# Designing a minibinder against mRNA interferase

The target is mRNA interferase.

Target sequence: MCKRGDIYYVDFGEKAGSEQGGVRPALMVSNNKANKHSPVVTVIPLSARVWKKKYLPTHVQIPLKKSSGLNKPSMALAEQVETLDKTRLGERIGEVLDDMVMEQITVALQIQIGAYAEYN

Starting binder sequence: MPLSAEELIELLVEAMRDYYSEEELEEFRAAARGVSGDAEPFFDQLEFVAQSLDDADAEEQVRLARRASR

Predicted structure:
């Protein structure tokens, strides 16, 4: 069963503009009740090119010491959150190991969807 | 004495070398050089990279160079 905090390979395909495309690690962010019972999940793409994206409040650093399965320092791009069918999940490669990192992911998602007053 | 822009870039490249290919390191160099004349954007980029590496020494050198630039 896939779980919130798991890291999978996902093929995002071709994307327009600043969107993250191609086969990338992706962080599972949907809640585990939904992960158990729903045919769909919600993920955030990760990028190892931590120098190419403008620093945004929706970007969350995932240090190698705070995760497993990643071979490079990575950044989660919460503004590119996506819902996809479970059948699009590739290989599970690891997980985020630090509760504080996952809390930062939660805040970044809240910022992205306008639920955080400071950024409205 | 604070590091120059090129010295900072190479400090970060050396910290990145364990994780990135030479091609990726050249991409970083080009990106960093592209904004090195823009003080705050340059330091913001380097600080973010240093934090991503969890490299306290690199973080400190960026802080010192930023302070000296103001």
């Amino acid at each position: 069963m896939c779980k919130r905090g798991d890291i999978y390979y996902v093929d995002f395909g071709e994307k327009a503009g600043s969107e993250q495309g191609g086969v990338r690690p992706a962080l599972m962010v949907s809640n585990n009740k939904a992960n158990k019972h729903s045919p769909v999940v919600t993920v955030i793409p990760l990028s190892a090119r931590v120098w190419k994206k403008k620093y945004l409040p929706t970007h969350v650093q995932i240090p190698l010491k705070k995760s497993s399965g990643l071979n490079k320092p990575s950044m989660a791009l919460a503004e590119q959150v996506e819902t996809l069918d479970k059948t699009r999940l590739g290989e599970r490669i690891g997980e985020v190991l630090d509760d504080m990192v996952m809390e930062q992911i939660t805040v970044a998602l809240q910022i992205q969807i306008g639920a955080y007053a400071e950024y409205n | 004495m604070p590091l120059s822009a090129e010295e900072l870039i190479e400090l970060l490249v050396e910290a990145m070398r364990d994780y990135y290919s030479e091609e990726e390191l050249e991409e970083f160099r080009a990106a960093a050089r592209g904004v090195s004349g823009d003080a705050e954007p340059f330091f913001d980029q380097l600080e973010f990279v240093a934090q991503s590496l969890d490299d306290a020494d690199a973080e400190e050198q960026v802080r010192l160079a930023r302070r000296a630039s103001r």

All structures and binding outcomes described here come from computation, not from measurement.

## Candidate 1: Gln45 to Met

Changing Gln45 to Met, in the binder's third helix, is predicted to leave the stability of the complex about the same. Gln45 forms a hydrogen bond to the backbone of the target's Trp51, whereas methionine packs against that residue. Binder Ser52 also loses its hydrogen bond to target Gln61. The new packing may roughly offset these losses, and the starting design remains the parent sequence.

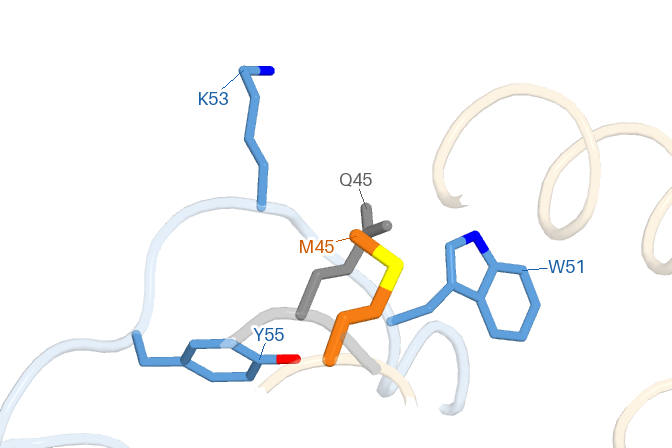
Gln45 to Met beside target Trp51, Lys53 and Tyr55, with the old side chain in gray, the new one in orange and target residues in blue. Dashes in these pictures mark polar contacts in a single prediction; the text goes by what most predictions agree on, which may be fewer bonds.

## Candidate 2: Phe48 to Gln

With Phe48 to Gln, also in helix 3, the candidate is expected to be a much stronger binder. Phenylalanine packs against the target's Val50, Tyr55, Gln61 and Met75, and its backbone bonds to Gln61. Glutamine keeps only the Tyr55 contact but adds a hydrogen bond to the backbone of target Lys53.

Nearby, binder Gln51 and Ser52 now pack against target Gln61, and binder Asp54 against target Pro63. A slimmer, neutral, polar side chain may let the helix settle better. This becomes the parent sequence.

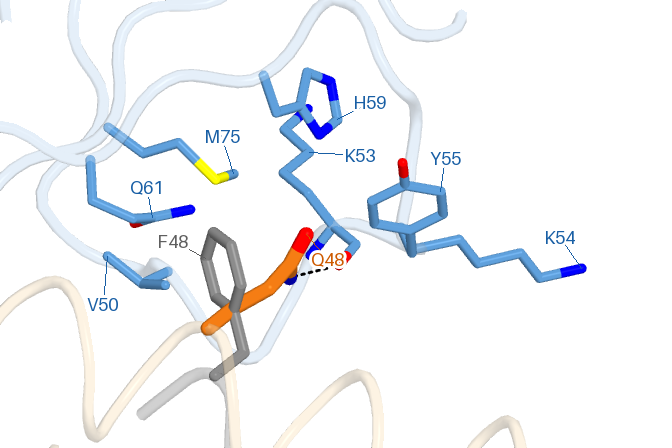
Phe48 to Gln among target Val50, Lys53, Tyr55, Gln61 and Met75.

## Candidate 3: Phe28 to Ile

In helix 2, Phe28 to Ile is predicted to destabilize the complex greatly. Both side chains touch the target's Trp51, but with isoleucine, binder Glu27, Val49 and Leu53 lose their packing on target Trp51, Val50 and Pro73, respectively. The flat phenyl ring probably supports the surrounding interface in a way that a short, branched chain cannot. Phe28 stays.

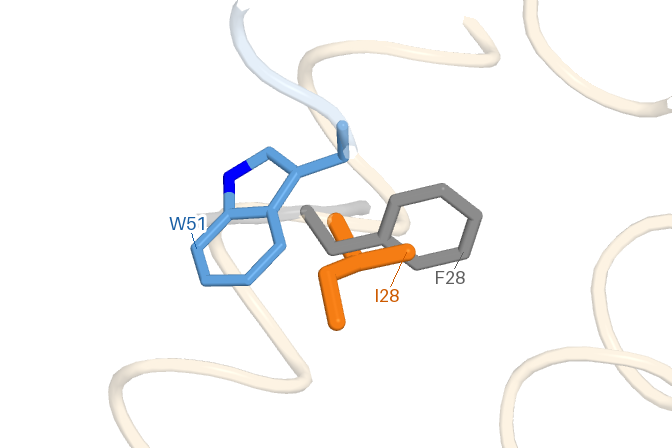
Phe28 to Ile next to target Trp51.

## Candidate 4: Val49 to Asp

The mutation Val49 to Asp, in helix 3, gives what is expected to be a far weaker binder. Valine lies against the target's Val50 and Trp51, while the aspartate variant cannot be placed reliably on the target. Burying a carboxylate among nonpolar side chains strips away its water, a likely cause here. The parent sequence keeps Val49.

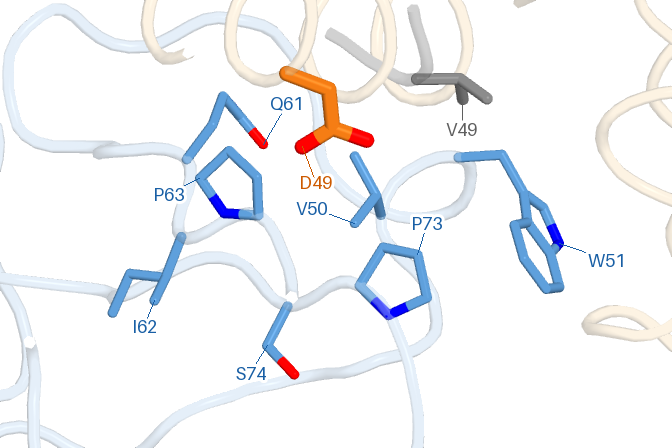
Val49 to Asp, overlaid on the parent's pose, near target Val50, Trp51 and Pro73.

## Candidate 5: Tyr20 to Trp, Phe28 to Trp and Val49 to Ile

Together, Tyr20 to Trp, Phe28 to Trp and Val49 to Ile are predicted to destabilize the complex severely. Tyr20, in the loop after helix 1, bonds to the backbone of target Ala48 and Pro73 and packs on Trp51, Lys72 and Pro73. Its replacement touches only target Val50. Binder Trp28 still meets target Trp51, but Ile49 has no lasting contact. Three larger side chains may crowd the site, though their effects cannot be separated. None is kept.

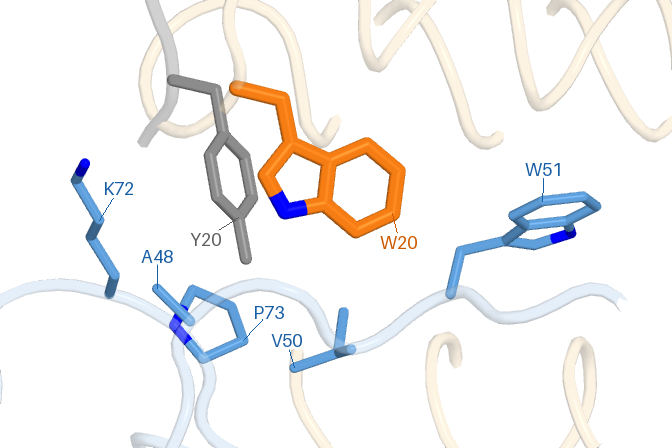
Tyr20 to Trp with target Ala48, Val50, Trp51, Lys72 and Pro73.

## Candidate 6: Glu27 to Asp, Ser36 to Lys and Gln45 to Met

A candidate carrying Glu27 to Asp, Ser36 to Lys and Gln45 to Met is expected to be a stronger binder. In helix 2, Glu27 forms a salt bridge with target Arg49 and packs on Trp51. The shorter aspartate instead hydrogen-bonds to Trp51 and pairs with target Lys52. Binder position 36, in a loop, makes no steady contact either way, and Met45 keeps the packing on target Trp51 but not the backbone bond.

Asp27 is a plausible contributor, since Met45 alone made little difference earlier, but no candidate isolates it. All three mutations enter the parent sequence.

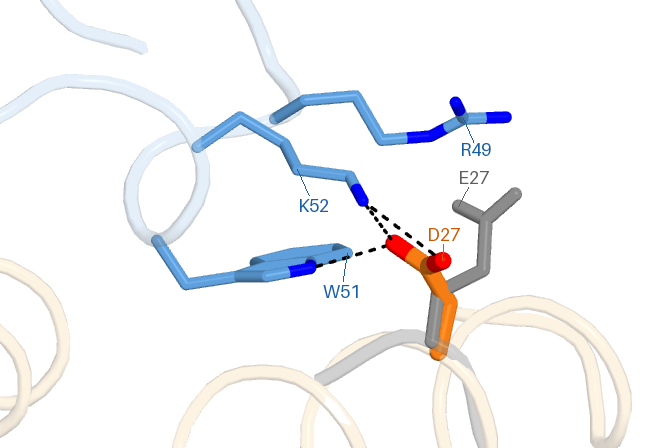
Glu27 to Asp beside target Arg49, Trp51 and Lys52.

## Candidate 7: Gln48 to Arg

Gln48 to Arg is predicted to destabilize the complex markedly. Arginine retains the hydrogen bond to the backbone of target Lys53, adds bonds to Val50 and Gln61, and packs on Val50, Tyr55 and Met75. Yet binder Asp44 loses target Tyr55, and binder Gln51 and Ser52 stop packing on target Gln61. The long, charged side chain may gain contacts at the expense of its neighbours. Gln48 is retained.

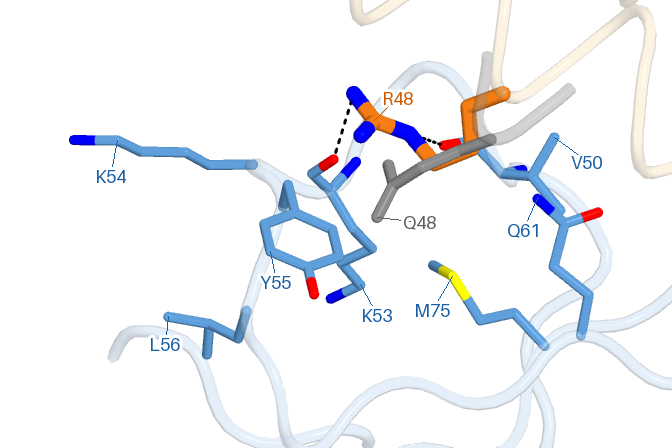
Gln48 to Arg among target Val50, Lys53, Tyr55, Gln61 and Met75.

## Candidate 8: Tyr19 to Asn, Asp27 to Asn and Val49 to Glu

Combining Tyr19 to Asn, Asp27 to Asn and Val49 to Glu yields a candidate expected to be a much weaker binder. No dependable binding pose emerges. The mutations remove a loop ring that rests on target Leu64 and Pro73, neutralize the partner of target Lys52, and put a charge against target Val50 and Trp51. The last echoes Val49 to Asp, but any of them could contribute. The parent sequence is unchanged.

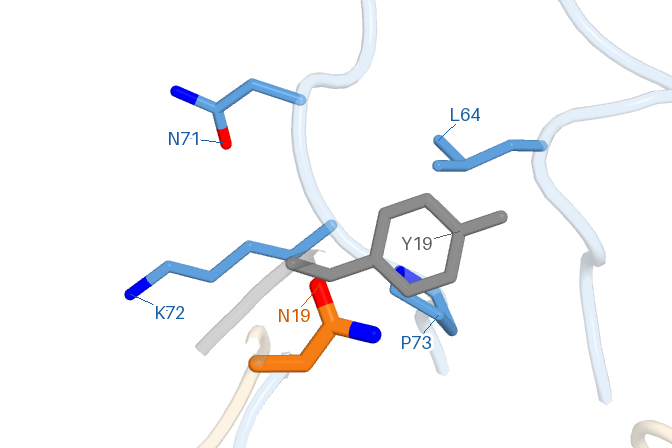
Tyr19 to Asn, overlaid on the parent's pose, near target Leu64, Lys72 and Pro73.

## Candidate 9: Ser52 to Ala

Little change in predicted stability follows from Ser52 to Ala in helix 3. Alanine packs against the target's Val50 and Gln61 just as serine does, suggesting that the hydroxyl adds little here. With nothing gained, Ser52 stays.

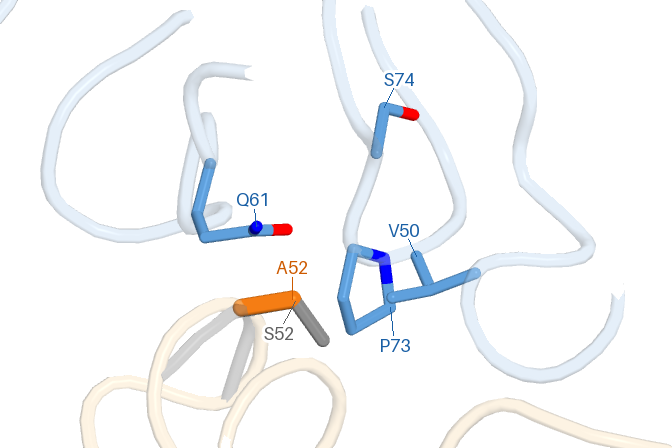
Ser52 to Ala beside target Val50 and Gln61.

## Candidate 10: Asp44 to Asn

The Asp44 to Asn candidate is expected to bind about as well as the parent sequence. Both residues pack from helix 3 against the target's Tyr55, so the charge appears dispensable. Binder Glu47 gains a hydrogen bond and packing with Tyr55, without evident benefit. The mutation is not carried forward.

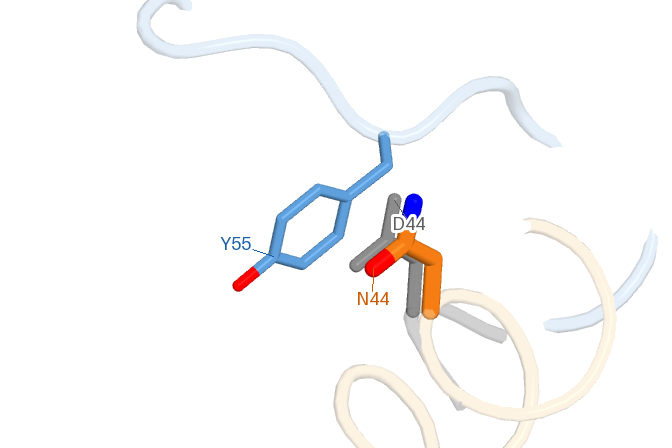
Asp44 to Asn next to target Tyr55.

## Candidate 11: Tyr20 to His, Asp27 to Ser and Phe28 to Gln

Introducing Tyr20 to His, Asp27 to Ser and Phe28 to Gln is predicted to destabilize the complex substantially. Histidine only grazes target Ala48 and Lys72, losing tyrosine's backbone bonds. Ser27 gives up aspartate's links to target Trp51 and Lys52, while Gln28 still touches Trp51. Binder Gln48 also loses its bond to target Lys53. With so much altered, no single mutation can be blamed, and all three are discarded.

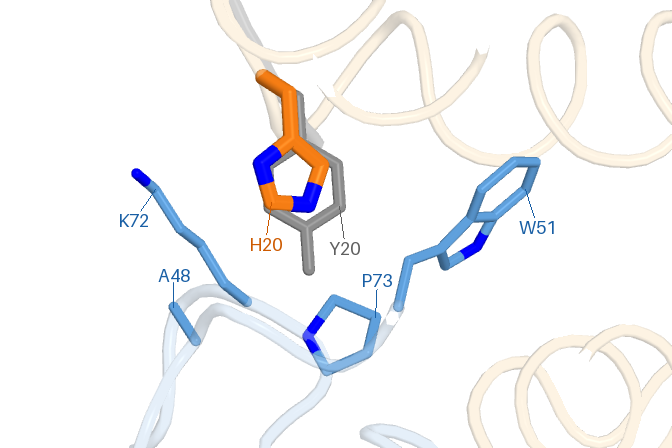
Tyr20 to His with target Ala48, Trp51, Lys72 and Pro73.

## Candidate 12: Gln48 to Asp

Gln48 to Asp is expected to make a far weaker binder. Aspartate loses the hydrogen bond to the backbone of target Lys53 and merely brushes Gln61. Binder Ser52 gains a backbone bond to target Leu64, but it and binder Gln51 no longer pack on Gln61. Aspartate is shorter than glutamine and cannot donate a side-chain hydrogen bond, which may explain the poor fit. The parent sequence stands.

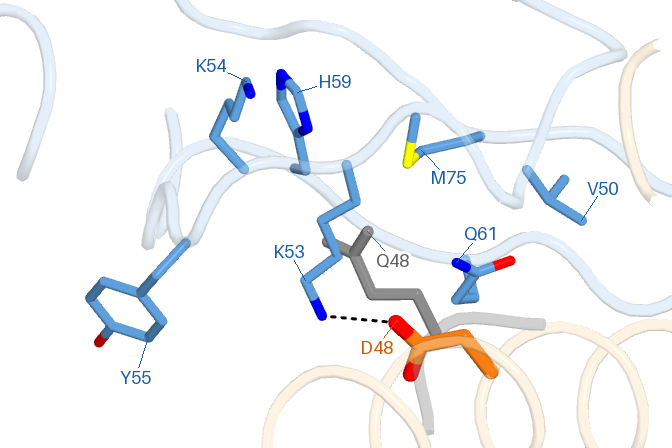
Gln48 to Asp among target Val50, Lys53, Tyr55 and Gln61.

## Candidate 13: Phe28 to Trp

On its own, Phe28 to Trp is predicted to destabilize the complex. The larger ring still packs on target Trp51, and binder Val35 and Met45 pick up contacts with target Lys53 and Lys52. However, binder Asp27 loses its salt bridge to Lys52, Gln48 its bond to Lys53, and Asp44 its contact with target Tyr55. Considering the isoleucine result too, this site seems to need phenylalanine's size and shape, so Phe28 remains.

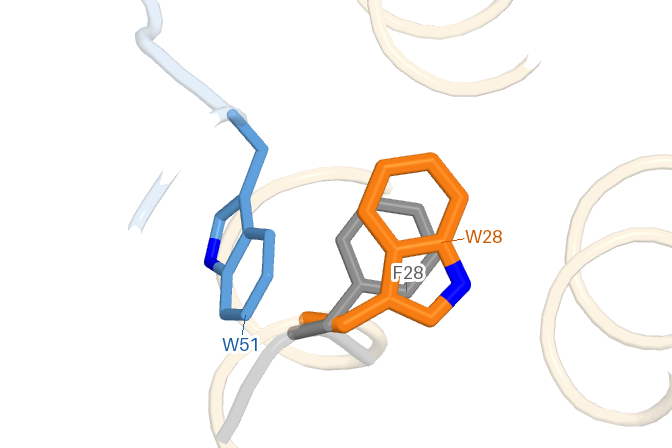
Phe28 to Trp next to target Trp51.

## Candidate 14: Tyr19 to Phe, Phe28 to Arg and Leu53 to Ile

With Tyr19 to Phe, Phe28 to Arg and Leu53 to Ile, the design is expected to be a much weaker binder. Phe19 keeps the packing on target Leu64 and Pro73, and Ile53, in helix 3, keeps that on Pro73. Arg28 touches target Trp51 and bonds to the backbone of Ala48, but binder Tyr20 and Asp27 lose Trp51, and Asp27 also loses target Lys52. The positive charge of Arg28 is a reasonable suspect, though it is not tested alone. None of these mutations is adopted.

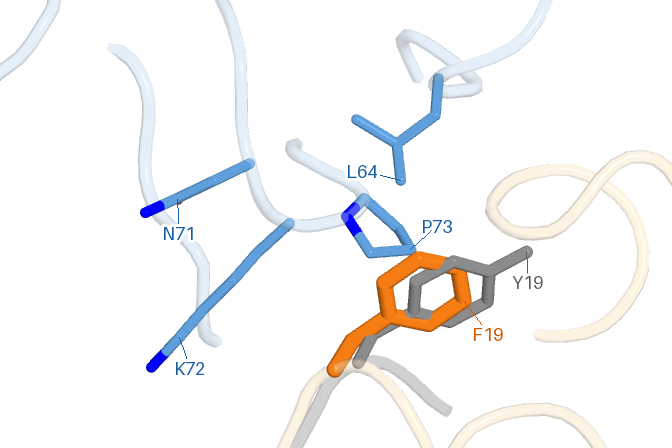
Tyr19 to Phe near target Leu64, Lys72 and Pro73.

## Candidate 15: Gln48 to Phe

Restoring the original residue with Gln48 to Phe is predicted to destabilize the complex greatly. Phenylalanine packs on target Gln61 and Met75, and its backbone bonds to Gln61, but the hydrogen bond to target Lys53 disappears. As with arginine and aspartate, binder Gln51 stops packing on Gln61, which suggests that glutamine at 48 helps to seat its neighbours. Gln48 is kept.

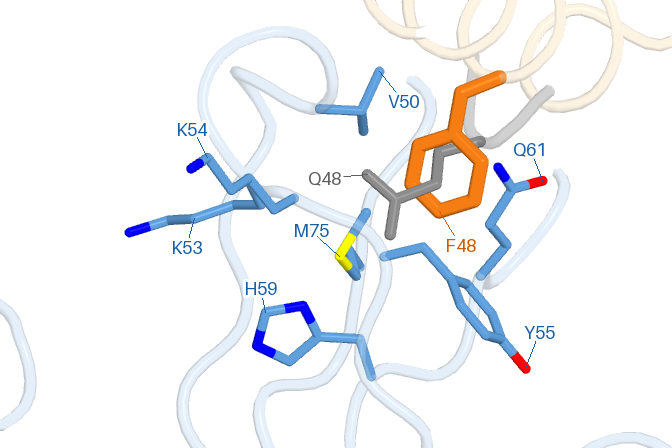
Gln48 to Phe among target Lys53, Tyr55, Gln61 and Met75.

## Candidate 16: Glu24 to Gln, Phe28 to Glu and Asp54 to Trp

The combination of Glu24 to Gln, Phe28 to Glu and Asp54 to Trp is expected to produce a far weaker binder. Its position on the target cannot be modelled with confidence. In the parent sequence, Glu24 in helix 2 forms salt bridges with target Arg49 and Lys72, and Asp54, in the loop after helix 3, does so with target Lys65 and Lys66. Removing both charges while placing an acid against target Trp51 could hurt in several ways. The candidate is set aside.

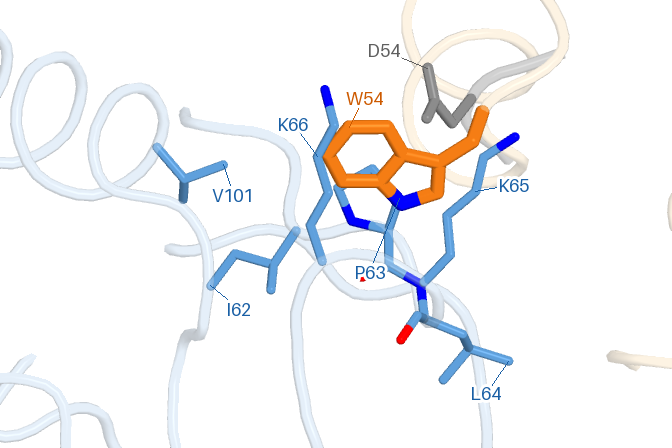
Asp54 to Trp, overlaid on the parent's pose, near target Pro63, Lys65 and Lys66.

## Candidate 17: Asp54 to Glu

Lengthening a side chain through Asp54 to Glu is predicted to destabilize the complex. Glutamate still packs on target Pro63 and pairs with Lys66, but loses the packing, backbone hydrogen bond and salt bridge that aspartate makes with Lys65. The charge is the same, so geometry probably matters as well. Asp54 stays.

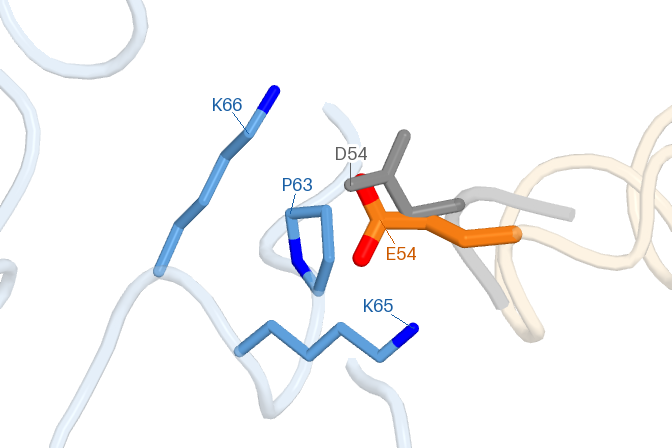
Asp54 to Glu beside target Pro63, Lys65 and Lys66.

## Candidate 18: Asp54 to Gly

Asp54 to Gly leaves a candidate that is expected to be a much weaker binder. Glycine holds no steady contact with target Pro63, Lys65 or Lys66, and it may also loosen the loop. The penalty exceeds that of glutamate, consistent with the acidic group being valuable here. The mutation is rejected.

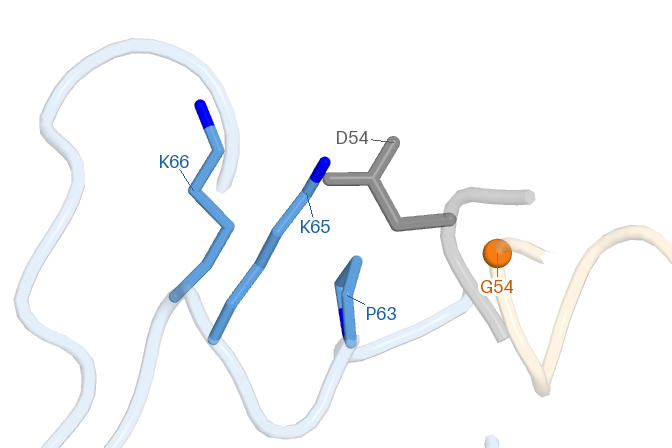
Asp54 to Gly beside target Pro63, Lys65 and Lys66.

## The final design

The best design is candidate 6, which carries Glu27 to Asp, Ser36 to Lys, Gln45 to Met and Phe48 to Gln. It is expected to be a much stronger binder than the starting design, and its interface is modelled with confidence.

Final binder sequence: MPLSAEELIELLVEAMRDYYSEEELEDFRAAARGVKGDAEPFFDMLEQVAQSLDDADAEEQVRLARRASR

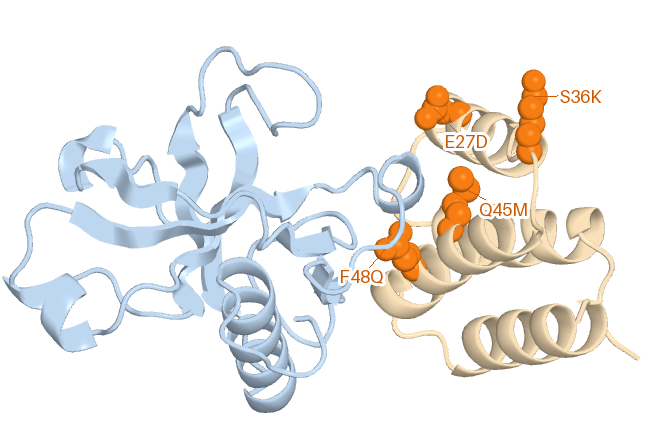
The final complex, with the target in pale blue, the binder in pale orange and side chains that differ from the start as orange spheres.

## What the target wants from a binder

The predictions favor a closely fitted, largely nonpolar patch around the target's Val50 and Trp51, built from binder Met16, Phe28, Met45 and Val49. Phenylalanine is preferred to isoleucine or tryptophan at 28, and acidic residues are best avoided at 49. Binder Tyr19, Tyr20 and Leu53 cover target Pro73, with Tyr20 also bonding to the target's backbone. These three are changed only alongside other mutations, so their individual requirements are less certain.

At binder position 48, the predictions favor neutral glutamine, which reaches the backbone of target Lys53 while its neighbours pack on Gln61. Phenylalanine, arginine and aspartate all fare much worse, even when they bring more contacts.

Around this centre, acidic binder residues meet the target's positive charges: Glu24 pairs with Arg49 and Lys72, Asp27 with Lys52, and Asp54 with Lys65 and Lys66. The evidence is clearest at 54, where aspartate is favored over both a longer acid and glycine. Asparagine at 44 and alanine at 52 appear tolerated, but bring no predicted gain.